Notebook on a minibinder for a nucleotidyltransferase domain

The target is the nucleotidyltransferase domain-containing protein from Acidobacteriota.

Target sequence: MPAETYEKIVALCRKYRIRELSLFGSRVRGDFNDASDYDFLVDFFPDARIGLFEFSGIQIELQDMLGHRVDLVPKIGLKPIIKNRVLSEAKIIYEG

Starting binder sequence, the first reference: SPIEYFRRLAANARREAREFVERARRKGDEDAIRRVVRVMAQQVLRFYDGDDVKEAKKKILGIPDPERALAVLIILLAELQ

Predicted structure:
């Protein structure tokens, strides 16, 4: 990931009180192509008070930064049957 | 639970939608509304994946007027609560 893009992601995470942001899916496993989505796993500090429009805005900002579609998944929103697989492959890119 | 988390995330969606539309109108940015509708519809399906919800998403994304698409999405969110 380019350093300039990473710096923008760090600023975004601080702005929205993100506690942890991780990359998972094909971009981590290596089975992606140039058109592949980015899959992010997000966890917020309890005081973040994120609403649905702010959540959607974060996804849109990431899409604009990366030039690809982004799937932003809240950690607490992981379905139990996939949770262990996703967490085992996830790579933390930001910790607040 | 995942559904309880989504309900909190969406708790003020009607009020936030009015504020969002007002800002988008002030800026003349109808693309902003269309983009947020697409993302929000995706998030709904993460938590509610029945055939009726999938069909509702398809209909919402087919509505030409972005403000009307958002209004219908807000109605869907209220029905899912």
């Amino acid at each position: 990931m380019p350093a300039e893009t990473y710096e923008k992601i760090v600023a975004l995470c601080r702005k929205y009180r993100i506690r942890e942001l991780s990359l998972f899916g094909s971009r981590v496993r290596g089975d992606f192509n140039d058109a592949s989505d980015y899959d992010f796993l997000v966890d917020f500090f309890p005081d973040a008070r994120i609403g649905l429009f702010e959540f959607s805005g974060i996804q849109i900002e990431l899409q604009d930064m990366l030039g690809h579609r982004v799937d932003l998944v809240p950690k607490i929103g992981l379905k139990p049957i996939i949770k262990n697989r996703v967490l085992s492959e996830a790579k933390i890119i930001y910790e607040g | 639970s995942p559904i309880e988390y989504f309900r909190r995330l969406a708790a003020n969606a009607r009020r936030e939608a009015r504020e969002f539309v007002e800002r988008a109108r002030r800026k003349g940015d109808e693309d902003a509304i269309r983009r947020v509708v697409r993302v929000m519809a995706q998030q709904v399906l993460r938590f509610y994946d029945g055939d009726d919800v999938k069909e509702a998403k398809k209909k919402i994304l087919g509505i030409p007027d972005p403000e009307r698409a958002l209004a219908v999405l807000i109605i869907l969110l209220a029905e899912l609560q």

Every structure and every verdict on binding below is computed, resting on a modelled interface, and none has been measured.

The first candidate carries four edits, P2A, F6L, L9E and Q43A. Predicted binding is far weaker, and the reference stays as it was. In the reference, the binder's Leu9, on the first helix, lies against the target's Ile50, Gly51, Leu52 and Phe55 and shares a backbone hydrogen bond with Leu52. Nearby, Pro2 meets Gly77 and Phe6 meets Leu52, while Gln43 on the second helix touches Phe55 and hydrogen-bonds to Gln59 and the backbone of Leu72. None of the four replacements is placed with confidence. A charged glutamate in Leu9's greasy surroundings probably hurts, but the edits came together and their shares can't be separated.

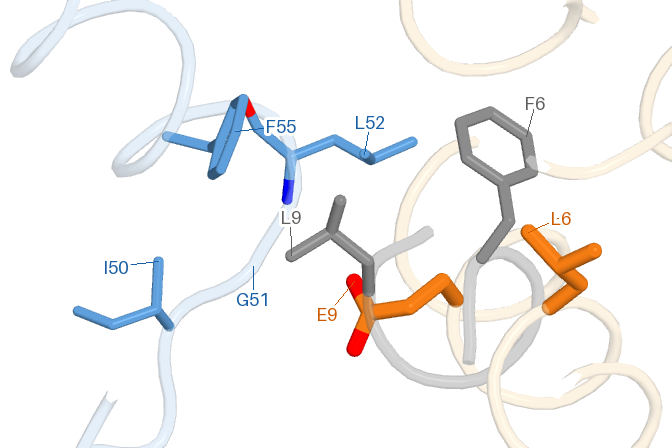
Close-up of L9E and F6L, with old side chains gray, new ones orange, and the target's Ile50, Gly51, Leu52 and Phe55 blue. Only one of the repeated predictions is pictured each time, with dashes for its possible hydrogen bonds; the text counts only contacts that most of the models share.

The next candidate pairs A17G on the first helix with M40I on the second. Computed binding goes up, and both edits pass into the reference. Ala17 rested against the target's Phe53, and Gly17, having no side chain, only grazes it. Met40 sat against Leu52 and Phe53, and Ile40 keeps both neighbors. Isoleucine is still hydrophobic, which suits that pair, but the contacts don't show where the gain comes from or which edit brings it.

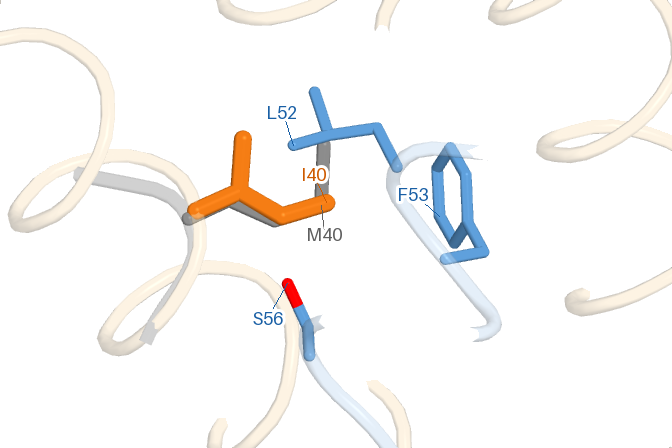
Close-up of M40I beside the target's Leu52, Phe53 and Ser56.

L9W and R46T come next. This pair is predicted to be badly damaging, so the reference is kept. Trp9 still touches Gly51, Leu52 and Phe55, adds Pro74, and hydrogen-bonds to the backbone of Ile50, but Leu9's backbone bond with Leu52 is gone. On the second helix, Arg46 had a salt bridge with the target's Asp71 and contact with Val73; Thr46 merely brushes Gly77 and Lys79. The binder's Gln42 also loses its hydrogen bond to Gln59. Threonine has no charge to offer Asp71, which is likely part of the loss, though the tryptophan may share the blame.

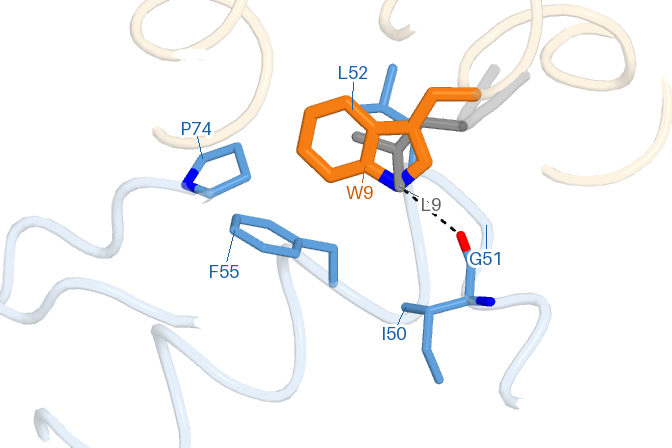
Close-up of L9W beside the target's Ile50, Gly51, Leu52, Phe55 and Pro74.

The following candidate has P2T, R8W, E16D and R35L. Predicted affinity decreases sharply, and the reference is unchanged. In that reference, Glu16 on the first helix hydrogen-bonds to the backbone of the target's Leu52 and rests on Phe53. Arg35 on the second helix covers Ile60 and forms a salt bridge with Asp64. Pro2 makes light contact with Ile76 and Gly77, and Arg8 has no lasting contact. The model can't settle any of the new side chains. Leucine cannot replace arginine's charge beside Asp64, a plausible cost, but nothing here isolates it from the other three edits.

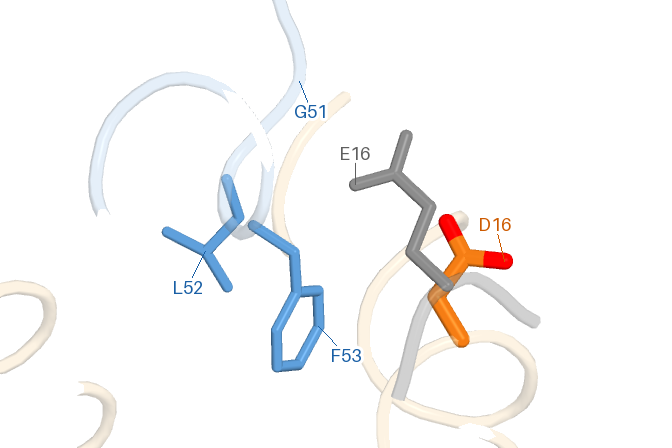
Close-up of E16D beside the target's Gly51, Leu52 and Phe53.

R35Q is now tried with L77Y, on the fourth helix. Predicted binding is weaker, and neither edit is kept. Gln35 still covers the target's Ile60 but loses the salt bridge with Asp64, since glutamine is polar yet uncharged. Leu77 rested on Leu52, whereas Tyr77 finds no lasting place on the target. Arg46 gains a hydrogen bond from its own backbone to Lys79, which evidently doesn't make up the difference. Losing the charge pair is a reasonable suspect, with the lost Leu52 contact another.

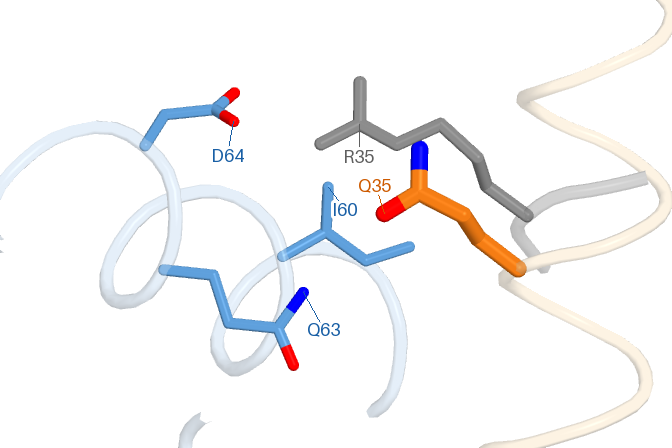
Close-up of R35Q beside the target's Ile60, Gln63 and Asp64.

Another set of four follows: A10S, D31E, V36I and L70F. Together they are predicted to be tolerated, with binding about level, and the reference is not replaced. Ser10, on the first helix, settles against the target's Leu52, which Ala10 only skimmed. Ile36, on the second helix, keeps Val36's contact with Phe53 and adds Ser56. Phe70, on the fourth, stays on Phe53 as Leu70 did. Residue 31 has no lasting contact in either form. The hydrophobic swaps keep the character of their sites, which may be why little changes, and the added contacts bring no visible gain.

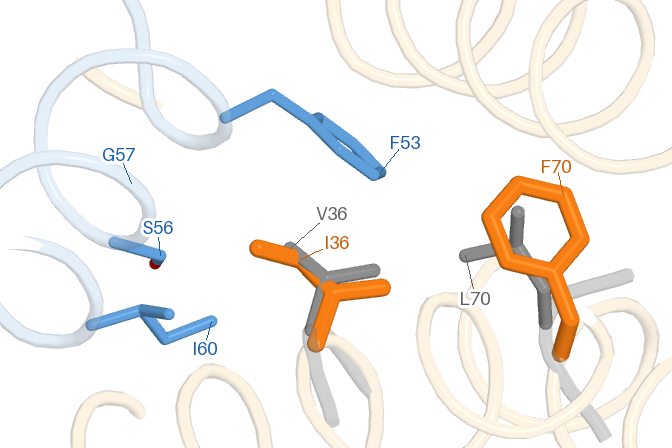
Close-up of V36I and L70F beside the target's Phe53, Ser56, Gly57 and Ile60.

A13V and I40V make up the next candidate. The pair is predicted to diminish binding, and the reference holds. Val13, on the first helix, sits more firmly against the target's Phe53 than Ala13 did. On the second helix, Val40 keeps Leu52 but gives up the contact with Phe53 that Ile40 makes. Valine is the smaller side chain, so a less complete cover over Phe53 may explain the drop. The larger residue at 13 could also contribute.

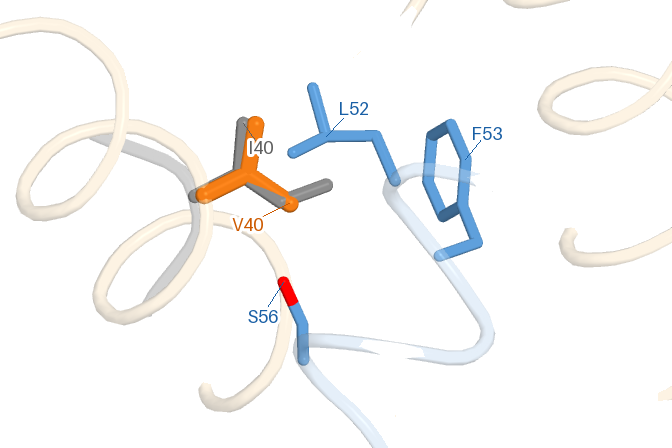
Close-up of I40V beside the target's Leu52, Phe53 and Ser56.

Next come P2I and E16H, both on the first helix. Computed binding goes down by a large margin, and the reference stays. Ile2 sits more squarely on the target's Gly77 than Pro2 did. His16 still rests on Phe53 but loses Glu16's hydrogen bond to the backbone of Leu52. Away from the edits, the binder's Phe47 lets go of Pro74. The missing hydrogen bond is a likely contributor, but with P2I alongside, its share is unknown.

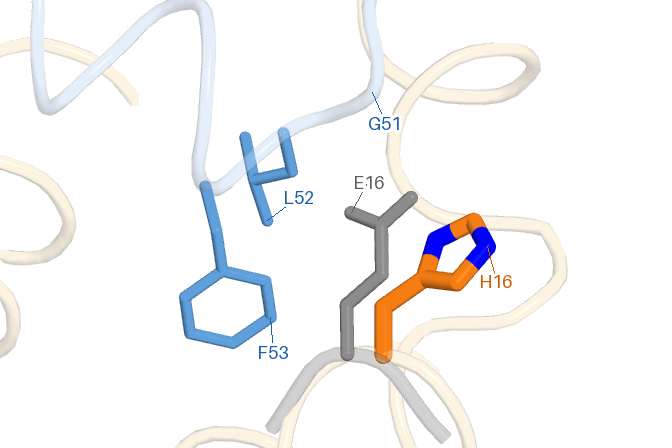
Close-up of E16H beside the target's Gly51, Leu52 and Phe53.

N12D, on the first helix, is paired with L77I, on the fourth. Predicted affinity is essentially unchanged, and the edits are not carried forward. Residue 12 has no lasting contact before or after. Ile77 touches the target's Leu52 more lightly than Leu77 did, and the binder's Phe6 loses its own hold on Leu52. Glu16 also ends up near the target's Glu54, a pairing of like charges that would normally be unfavorable. These changes all look like small losses, so the contacts don't explain why the result stays level.

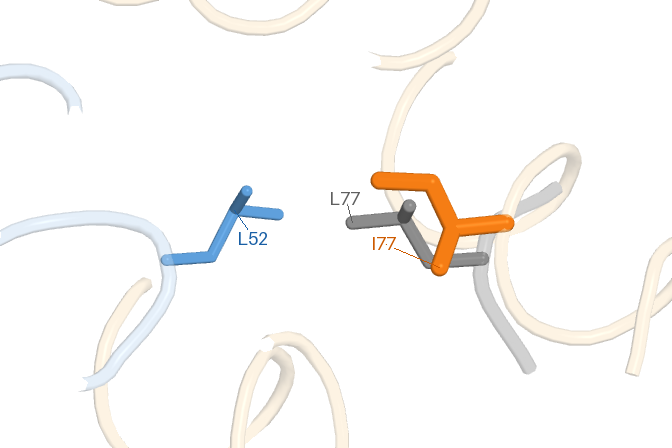
Close-up of L77I beside the target's Leu52.

The next pair is Y5H on the first helix and L77K on the fourth. It is predicted to be severely damaging, and the reference is retained. Tyr5 lies against the target's Pro74 and Ile76, and Leu77 against Leu52. Neither His5 nor Lys77 is given a dependable position. Lysine puts a positive charge where a hydrophobic side chain met leucine, and histidine is smaller and more polar than tyrosine. Either could be harmful, and the pair can't be split.

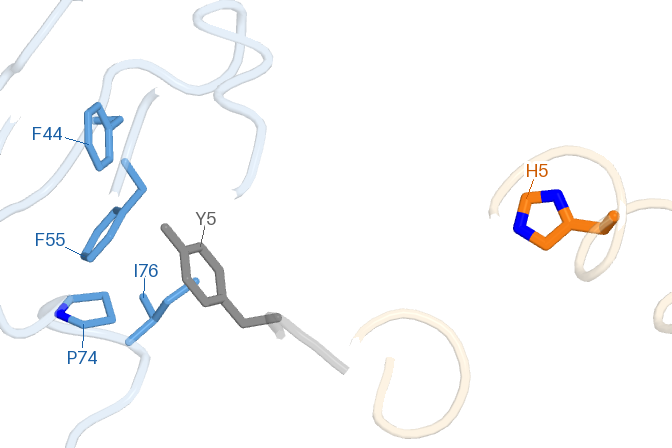
Close-up of Y5H, laid onto the earlier design's pose, beside the target's Phe44, Phe55, Pro74 and Ile76.

P2H and A13M, both on the first helix, form the next candidate. Predicted binding is weaker, and the reference remains. His2 reaches the target's Gly77 and Lys79, more than Pro2 managed, while Met13 only skims Phe53, much as Ala13 did. Elsewhere, the binder's Phe47 loses Pro74 and Leu77 loses Leu52. Those two lost hydrophobic contacts may outweigh what His2 gains, though it isn't clear which edit disturbs them.

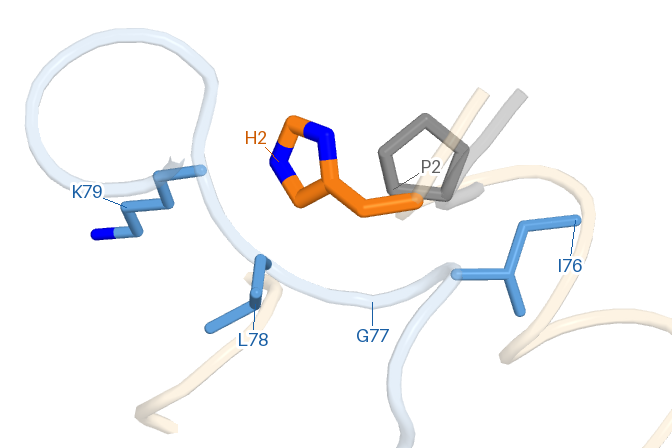
Close-up of P2H beside the target's Ile76, Gly77, Leu78 and Lys79.

Now P2V, Y5M, F6E and R46M are made together. Computed binding falls steeply, and none of the four is adopted. They replace Pro2's light touch on Ile76 and Gly77, Tyr5's contact with Pro74 and Ile76, Phe6's with Leu52, and Arg46's salt bridge with Asp71 and contact with Val73. No replacement has a trustworthy position. F6E sets a charge against a hydrophobic leucine, and R46M removes the charge that answered Asp71. Both are plausible causes, inseparable here.

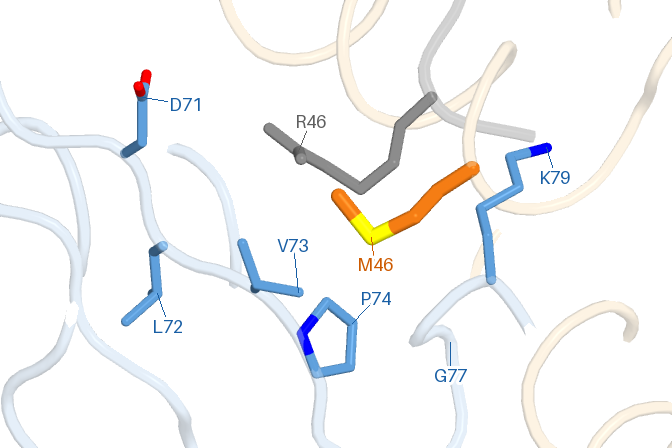
Close-up of R46M beside the target's Asp71, Leu72, Val73, Pro74, Gly77 and Lys79.

A10S returns, now with R18E, F47Y and G50T. The set is predicted to be advantageous, and all four edits enter the reference. Ser10 again settles on the target's Leu52. Tyr47, on the second helix, touches Pro74 and Gly77 more lightly than Phe47 did, and Arg46 loses its contact with Val73. Glu18, on the first helix, and Thr50, in a loop, have no lasting contact, like the residues they replace. Ser10 made the same contact in the earlier set that came out level, so that contact alone doesn't account for the improvement, and its source stays open.

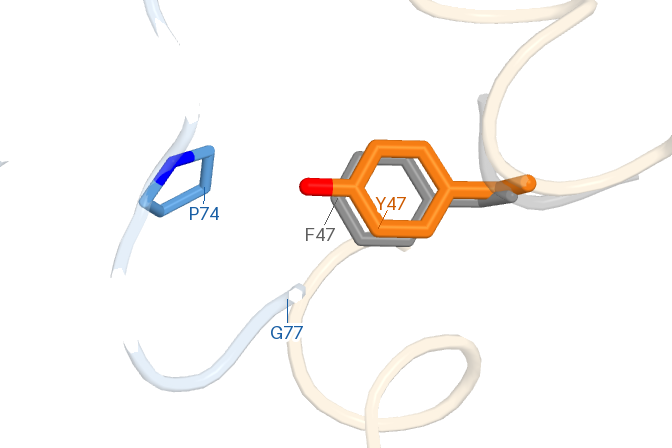
Close-up of F47Y beside the target's Pro74 and Gly77.

E16L and F20M, both on the first helix, are tried next. Predicted binding is much weaker, and the reference stands. Leu16 and Met20 both remain against the target's Phe53, and Arg46 regains Val73. What disappears is Glu16's hydrogen bond to the backbone of Leu52, which leucine's hydrocarbon side chain cannot make. That is a likely reason, though F20M also removes an aromatic ring that rested on Phe53.

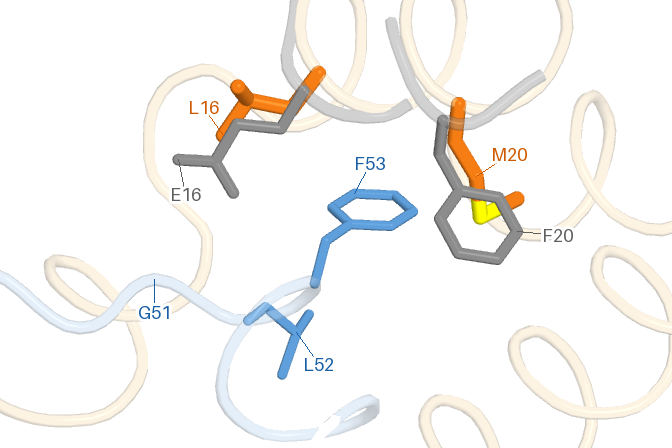
Close-up of E16L and F20M beside the target's Gly51, Leu52 and Phe53.

P2H appears again, with L9V, A13E and L70I. The combination is predicted to be heavily damaging, leaving the reference as it is. Pro2 now sits on the target's Gly77, Leu9 keeps its broad contact and its backbone bond with Leu52, Ala13 skims Phe53, and Leu70 rests on Phe53. All four new side chains lack a reliable placement. A13E brings a charge close to a hydrophobic ring, which may hurt, but L9V also puts a smaller side chain at a central contact, and the edits can't be told apart.

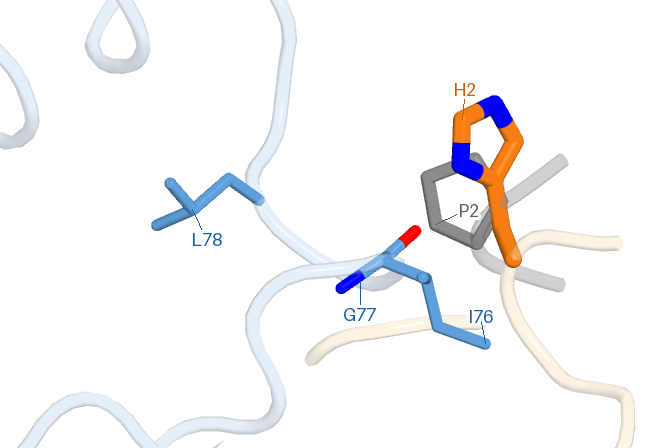
Close-up of P2H beside the target's Ile76, Gly77 and Leu78.

L9V is also part of the next candidate, with R35Y, Y47A and L77R. Predicted affinity drops by a wide margin, and the reference is kept. The edits replace Leu9's broad contact, Arg35's salt bridge with the target's Asp64, Tyr47's light touch on Pro74 and Gly77, and Leu77's contact with Leu52. The model again offers no firm position for the new residues. Tyrosine lacks the positive charge that Asp64 met, one likely cost among several that can't be ranked.

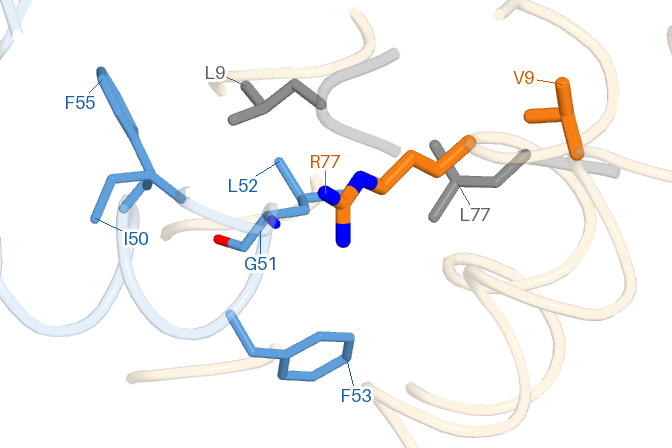
Close-up of L9V and L77R, laid onto the earlier design's pose, beside the target's Ile50, Gly51, Leu52, Phe53 and Phe55.

The best design overall is therefore the reference that took in A17G and M40I, then A10S, R18E, F47Y and G50T. It is predicted to bind better than the starting design.

Final binder sequence: SPIEYFRRLSANARREGEEFVERARRKGDEDAIRRVVRVIAQQVLRYYDTDDVKEAKKKILGIPDPERALAVLIILLAELQ

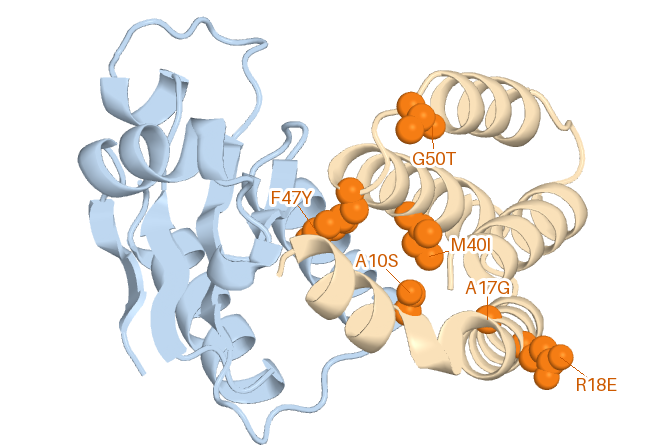
The whole final complex, with the target pale blue, the binder pale orange, and the side chains that differ from the start shown as orange spheres.

What the predictions favor for this target is a hydrophobic face on the binder's first two helices, framed by a few well-placed polar and charged residues. Leu9 is central, lying over Ile50, Gly51, Leu52 and Phe55; glutamate, tryptophan and valine there all appeared in much weaker candidates, though never alone. Tyr5, Phe6 and Phe20 supply aromatic contacts, and no set that replaced them held up. At position 40, isoleucine belongs to an improved set and valine to a weaker one, so a side chain that covers both Leu52 and Phe53 looks preferable.

Among the polar positions, Glu16 is worth keeping for its hydrogen bond to the backbone of Leu52: aspartate, histidine and leucine all came with large losses. Arg35 and Arg46 answer Asp64 and Asp71, and every candidate that removed either charge was weaker. Gln43, with its hydrogen bonds to Gln59 and the backbone of Leu72, was changed only once, in a poor set, so its case is thinner.

Some sites look more forgiving. Leu77 appears to accept isoleucine, but tyrosine, lysine and arginine came with losses. V36I and L70F were tolerated together. Pro2 was never replaced in a candidate that held level, even where the new residue touched the target more. The main things to avoid are charges set against Leu52 or Phe53 without a partner, and the loss of the positive charges facing Asp64 and Asp71. More contact is not a dependable guide by itself, and because the edits always came in groups, each of these lessons remains an inference.